# Minibinder interactions with an Aquisalinus HEAT repeat protein

The target, a HEAT repeat domain-containing protein from Aquisalinus (possibly one domain of it): MLTDGWTKSEAEAILAGDNRTEMAQTLIAVTMSPPDLDWAQEICIRFARHEDDYLRGNAILGFGHIARVLGALDRKRVSPIVTAALSDPSPFVRSHAESACEDLAHFLGWPTRQAS

The starting design, a 74-residue minibinder: MIVFEKKEKILELAKKYKVDKEQVLEIIDEKLEELEEEFEEIEKDENLNDGEKLFEMFQYVFVLIRRKNYKENQ

Folding the sequences together gives this model.
Amino acid sequence: MLTDGWTKSEAEAILAGDNRTEMAQTLIAVTMSPPDLDWAQEICIRFARHEDDYLRGNAILGFGHIARVLGALDRKRVSPIVTAALSDPSPFVRSHAESACEDLAHFLGWPTRQAS
Amino acid sequence: MIVFEKKEKILELAKKYKVDKEQVLEIIDEKLEELEEEFEEIEKDENLNDGEKLFEMFQYVFVLIRRKNYKENQ
């Protein structure tokens, strides 16, 4: 688990491992306290395709955290990912995608669906 | 109530991730019924272990704080 004052190398080591709980908690930490935009969003882009819906959903929600903290995302890369997550086969991922879309609309001005 | 059972641990996570304690307390007070429903759904999720459930509960409180801020800025 990441401790206060963590480094990118420490976060990357956990994310390269196989402990789902620690990996998800790392996704939350790096998106709620992102040290820079490119690094944090690349992590979320990578994990947004993960087979495990717990990791995938938290990567999607992480875009919302980054948008709140840093006020920017790469729209061309991120918008299709979040939009697809609204129709993800996992209800966990769909719920997290709805929360992320609210953040993206509010903090970045992106047009997104709010509810079905 | 599950919300009150988890309250202290949620406040510990809020401190760790620098989420305002007063905003957490305020949202718990204002949205107790909604939080109780959501925490019940998280607690039932057999795909999550206890630590994972706690983090989902914490993140939902944070989402509600952000939703409240959206309304106030409109």

The site is mostly helical. Target Arg20, Thr21, Asp53 and Tyr54 form one end, Ile28, Met32, Leu61 and Phe92 lie among polar residues in the middle, and acidic Glu102 and Asp103 mark the other end. The binder covers it chiefly with helix 3, helped by the preceding loop and helix 1.

All structures and effects here come from computational prediction, so real binding may differ. Each variant is built on, and compared with, the working design, the best one up to that point. Mutations are always in the binder.

## Helix 3, helix 1 and the loop

The E52Q/F62V variant scores far below the starting design. Binder Glu52 forms a salt bridge with target Arg20, whereas neutral Gln52 only hydrogen bonds to it. Binder Phe62 lies against target Met32, His65 and Arg68, but the shorter valine reaches just Met32. The lost charge pair is a plausible cause, though the two mutations cannot be separated.

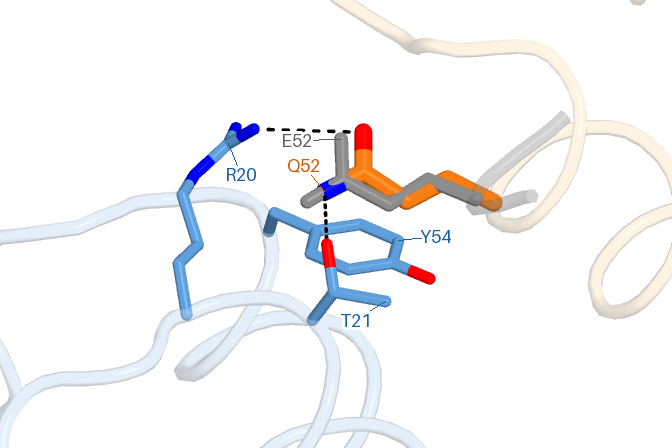
E52Q beside target Arg20, Thr21 and Tyr54, with the old side chain in gray, the new one in orange and target residues in blue. These views use one predicted model apiece and draw its polar contacts as dashes; the description keeps to bonds found in a majority of the models.

With Y17V, in helix 1, predicted affinity falls. The tyrosine rests on target Ala29 and Met32, while valine leaves that patch and meets target Leu2. A small branched side chain probably cannot cover the nonpolar surface that the ring reaches.

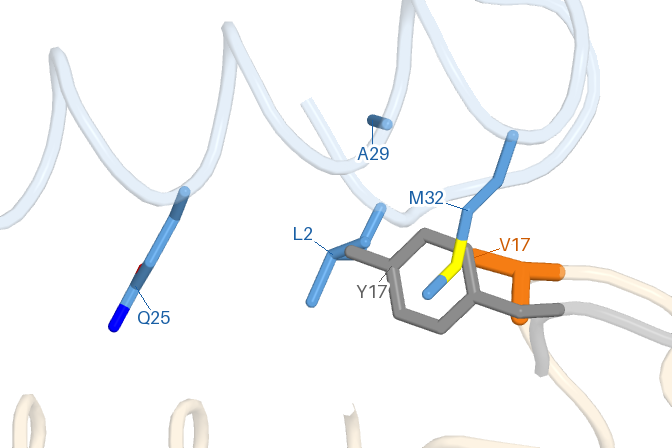
Y17V with target Leu2, Gln25, Ala29 and Met32.

D45R, in the loop before helix 3, is inferior by the score. Asp45 has no lasting contact, and arginine reaches target Phe92. However, binder Phe58 comes away from target Met32 and binder Gln59 from target Leu61, so the peripheral gain may cost packing in the middle.

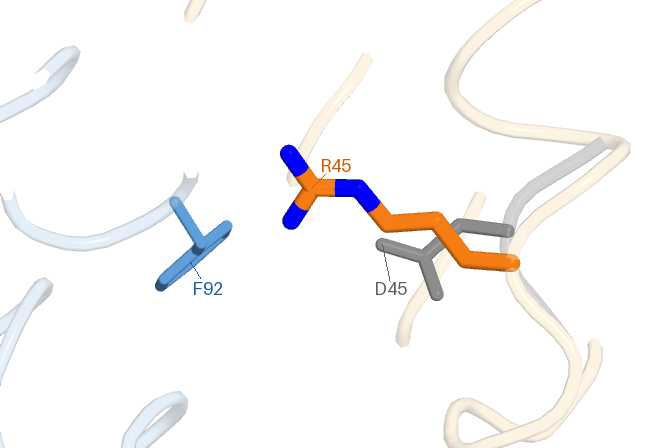
D45R and target Phe92.

## The surface around target Ile28 and Met32

F55N scores above the starting design. The phenylalanine in helix 3 leans on target Gln25 and Ile28, and the smaller, polar asparagine keeps only Ile28. Binder Phe58 also loses target Met32, so the contacts do not explain the gain. This variant becomes the working design.

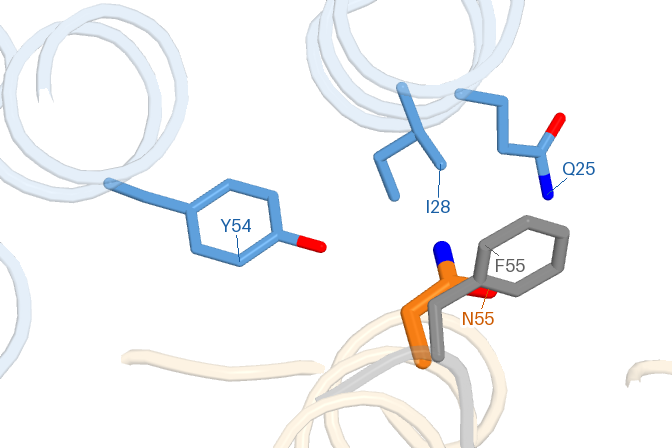
F55N with target Gln25, Ile28 and Tyr54.

Predicted affinity rises with Q59L/F62H. Leu59 keeps the glutamine's packing against target Ile28 and Leu61 but gives up its hydrogen bonds to target Asn58 and His65. His62 retains Met32 and lets go of target His65 and Arg68. Leucine may suit its aliphatic neighbors better than an amide does, though either mutation could be responsible. Both are carried forward, along with Asn55.

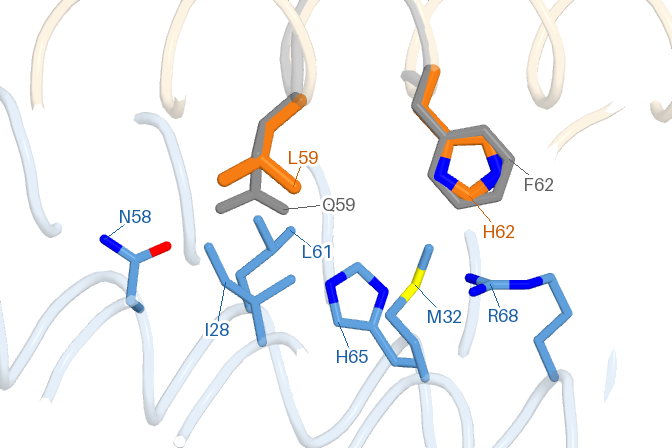
Q59L/F62H among target Ile28, Met32, Asn58, Leu61, His65 and Arg68.

Y17F/G51E scores about level with the working design. Phe17 covers target Ile28, Ala29 and Met32 just as tyrosine does, suggesting that the ring matters more than the hydroxyl. Where glycine has no steady contact, Glu51 touches target Thr21 and hydrogen bonds to Gln25. These additions bring no net benefit, and neither mutation is kept.

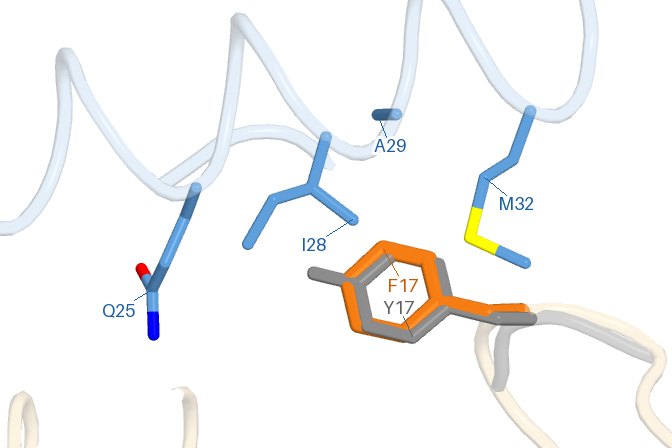
Y17F with target Gln25, Ile28, Ala29 and Met32.

## The middle of helix 3 and its flanks

E56L scores far below the working design. Binder Glu56 lies against target Tyr54 and Phe92 and hydrogen bonds to Asn58 and His96. With leucine, the model cannot place the binder reliably. Leucine offers a nonpolar surface but no side-chain hydrogen bonds, which suggests that the polar tip of Glu56 helps fix the binder's position.

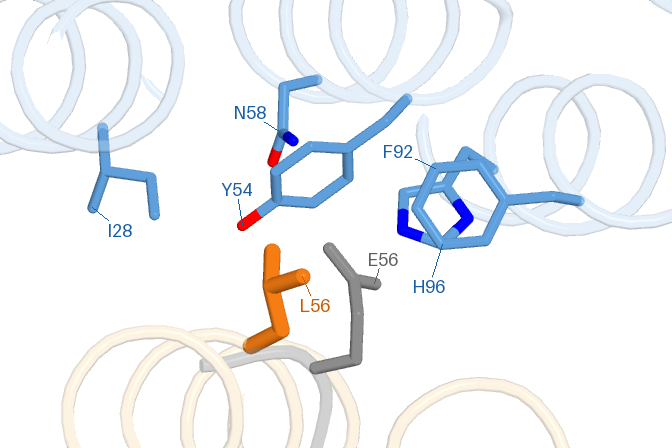
E56L amid target Ile28, Tyr54, Asn58, Phe92 and His96.

For K16L/E56P, predicted affinity falls steeply. Binder Lys16 only grazes target Met1, Leu2 and Asp4, while Glu56 has the network just described, and the variant has no dependable placement. Proline removes the carboxylate and tends to disrupt helices, making it the likelier cause, although K16L is not tested alone.

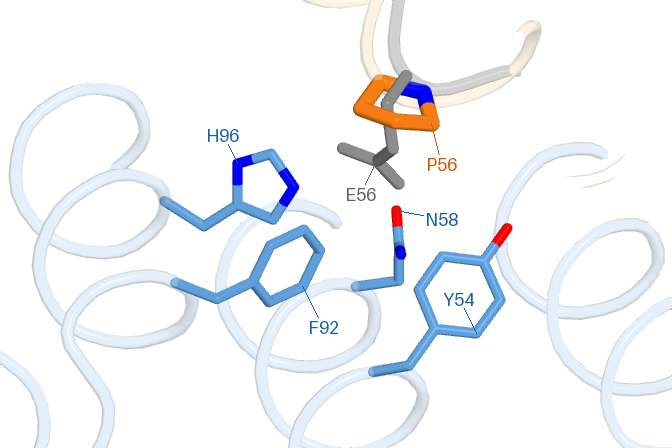
E56P overlaid on the working design's pose, with target Tyr54, Asn58, Phe92 and His96.

Y17F/R66H is inferior by the score. Phe17 again preserves the tyrosine's packing. Binder Arg66 forms a salt bridge with target Asp103, despite sitting near the like charge of target Arg68. His66 hydrogen bonds to Arg68 but loses the bridge. Since Y17F appears in an earlier variant with an unchanged score, suspicion falls on the missing charge pair.

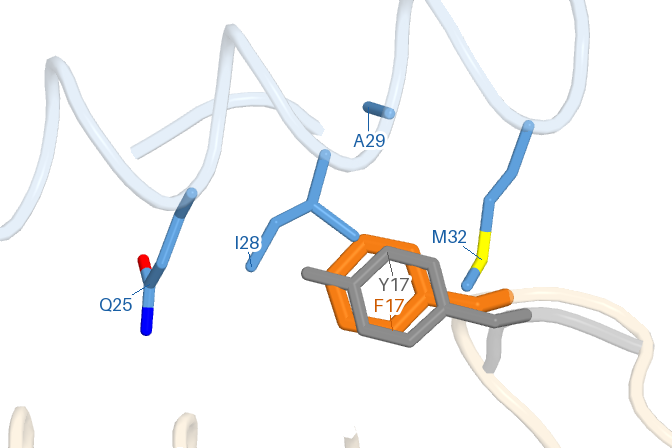
Y17F against target Gln25, Ile28, Ala29 and Met32.

The reversion N55F leaves predicted affinity essentially unchanged. In the working design, Asn55 merely brushes target Gln25, Ile28 and Tyr54. Phenylalanine restores packing on Gln25 and Ile28, while binder Leu59 loses target Leu61. Asn55 stays, but its earlier advantage may depend on the neighboring residues and is no general rule.

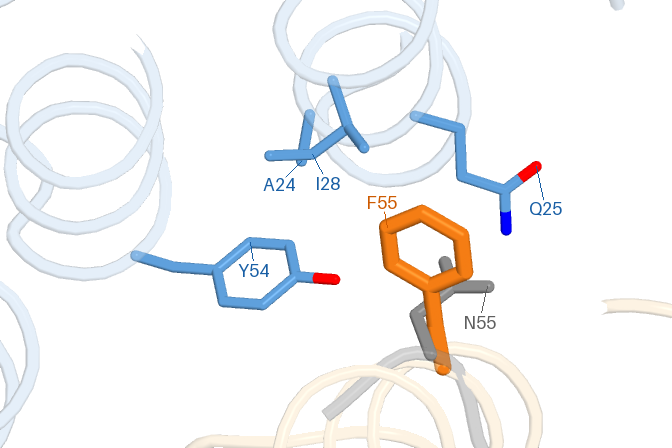
N55F with target Ala24, Gln25, Ile28 and Tyr54.

Predicted affinity falls sharply with E52K/F58L. Glu52 normally pairs with target Arg20, hydrogen bonds to Thr21 and rests on Tyr54, whereas binder Phe58 only skims target Met32. No convincing complex emerges for the variant. Lysine would put a positive charge beside Arg20, a likely source of repulsion, but F58L may contribute too.

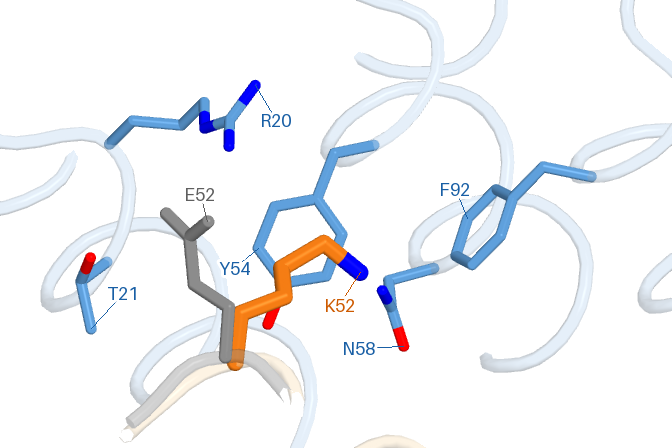
E52K superimposed on the working design's pose, near target Arg20, Thr21, Tyr54, Asn58 and Phe92.

## The acidic patch and the rest of the helix 3 face

Y70R scores about the same as the working design. Near the end of helix 3, Tyr70 hydrogen bonds to target Asp103 and lies against His106 and Phe107. Arginine keeps His106 and forms salt bridges with Glu102 and Asp103, but loses Phe107. Charge pairing seems to make up for the lost aromatic packing, and Tyr70 is retained.

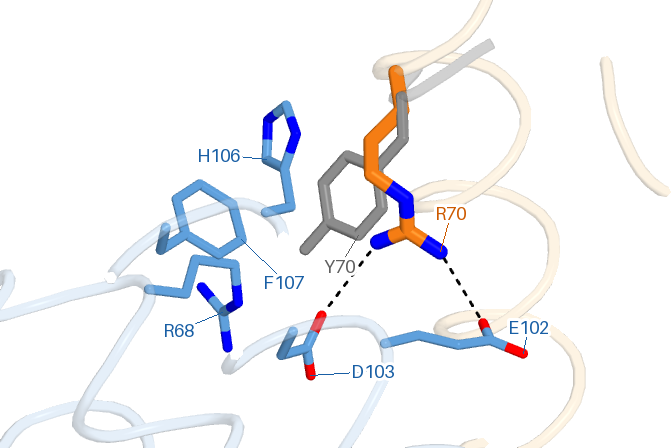
Y70R with target Arg68, Glu102, Asp103, His106 and Phe107.

R67F is greatly inferior by the score. Binder Arg67 lies along target Glu102 and forms a salt bridge with it, and with phenylalanine the binder's position becomes uncertain. An uncharged ring is presumably a poor partner for this carboxylate.

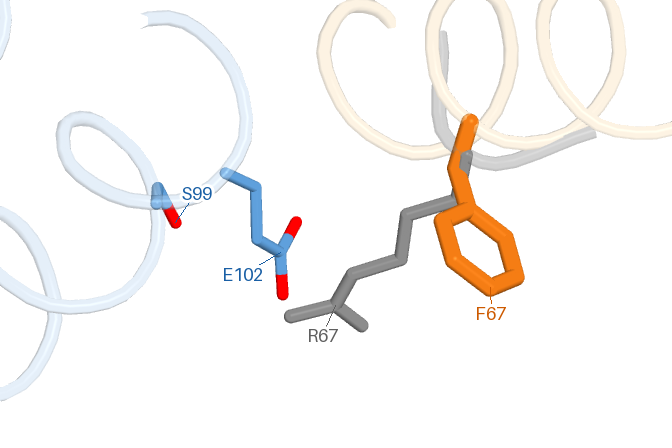
R67F laid onto the working design's pose, beside target Ser99 and Glu102.

The E52F/Y70L variant scores far below the working design. Phe52 touches target Arg20, Ala24 and Tyr54, but the salt bridge and the hydrogen bond to Thr21 disappear. Leu70 holds on to target His106 while losing Asp103 and Phe107. Both ends of helix 3 thus give up polar interactions, and each loss may play a part.

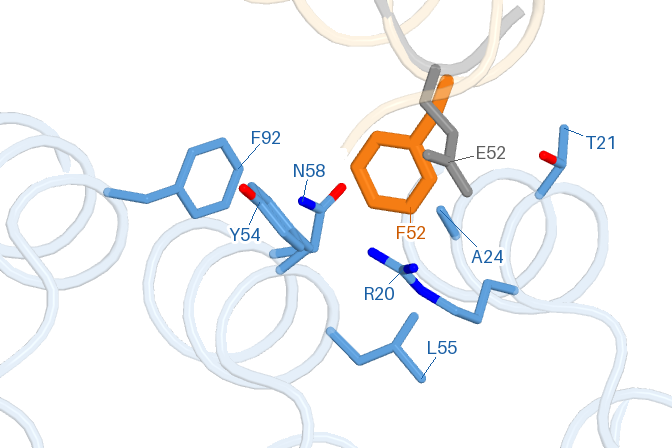
E52F among target Arg20, Thr21, Ala24, Tyr54, Leu55, Asn58 and Phe92.

With L59V/Y70N, predicted affinity falls. Val59 hardly reaches target Ile28 and Leu61, where leucine packs. Asn70 keeps the hydrogen bond to target Asp103 and the contact with His106, but not Phe107. Both replacements are shorter, so reduced packing at either position could account for the drop.

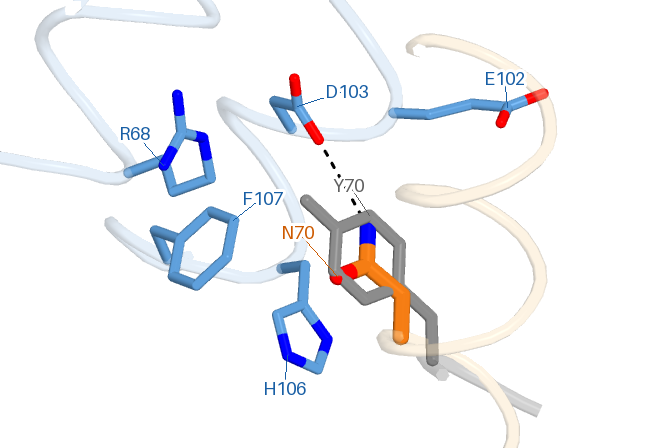
Y70N with target Arg68, Glu102, Asp103, His106 and Phe107.

F58A scores below the working design. Binder Phe58 makes only a glancing contact with target Met32, and alanine makes no steady one. So small a loss hardly explains the result. The ring may instead support the binder's own fold.

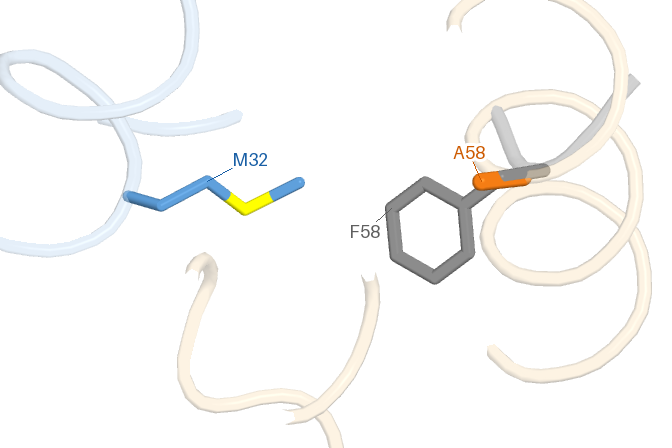
F58A and target Met32.

V19I/E56Q is inferior by the score. Neither valine nor isoleucine at binder loop position 19 stays in contact with the target. Gln56 retains target Phe92 and the hydrogen bond to His96, but loses Tyr54 and Asn58. This partial network fits a drop milder than with leucine or proline, although V19I could also have an effect.

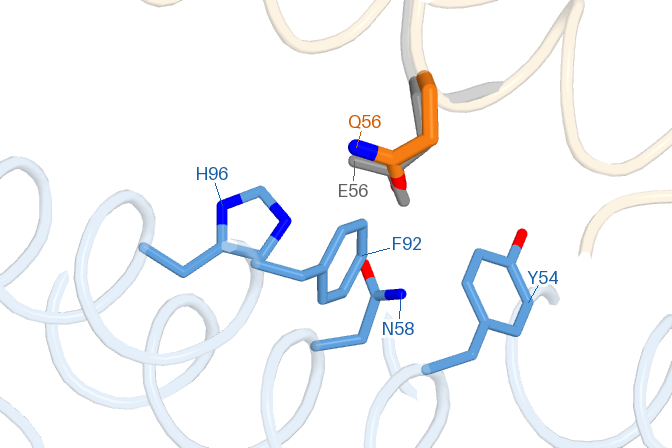
E56Q with target Tyr54, Asn58, Phe92 and His96.

## What the target wants from a binder

The best design overall carries F55N/Q59L/F62H. It scores far above the start, and its interface is predicted with confidence.

Its sequence: MIVFEKKEKILELAKKYKVDKEQVLEIIDEKLEELEEEFEEIEKDENLNDGEKLNEMFLYVHVLIRRKNYKENQ

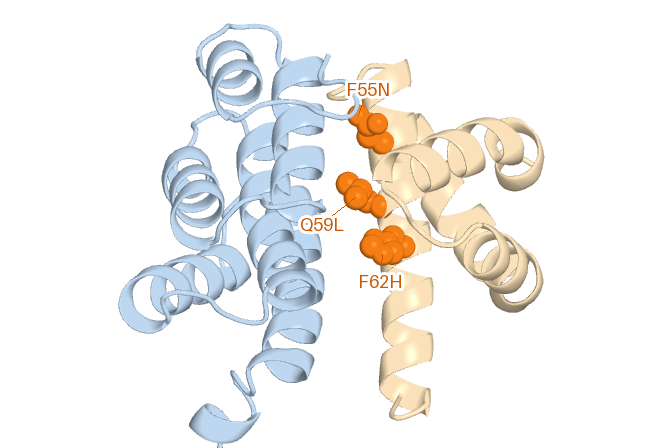
The final complex, with the target in pale blue, the binder in pale orange and side chains that differ from the start as orange spheres.

The predictions favor a helix that matches the site's charges, acidic toward target Arg20 and basic toward target Glu102 and Asp103. Binder Glu52 pairs with Arg20, Glu56 hydrogen bonds to Asn58 and His96, Arg66 pairs with Asp103, and Arg67 with Glu102. Every variant that replaces one of these four scores lower, though only positions 56 and 67 are tested alone.

Against target Ile28, Ala29 and Met32, the predictions favor an aromatic ring at binder position 17. Leu59, on target Ile28 and Leu61, and His62, on Met32, are favored as a pair. Position 70 accepts tyrosine or arginine, both long enough to engage Asp103 and His106 and reach a further neighbor. Position 55 accepts asparagine or phenylalanine in the final background, and Phe58 is worth keeping despite its light contact.

The changes to avoid, by these predictions, are neutralizing or reversing the matched charges, putting proline in helix 3, and shrinking the side chains at positions 17 and 58. Extra contacts at the rim, such as those of Arg45 or Glu51, bring no predicted gain in the variants tried.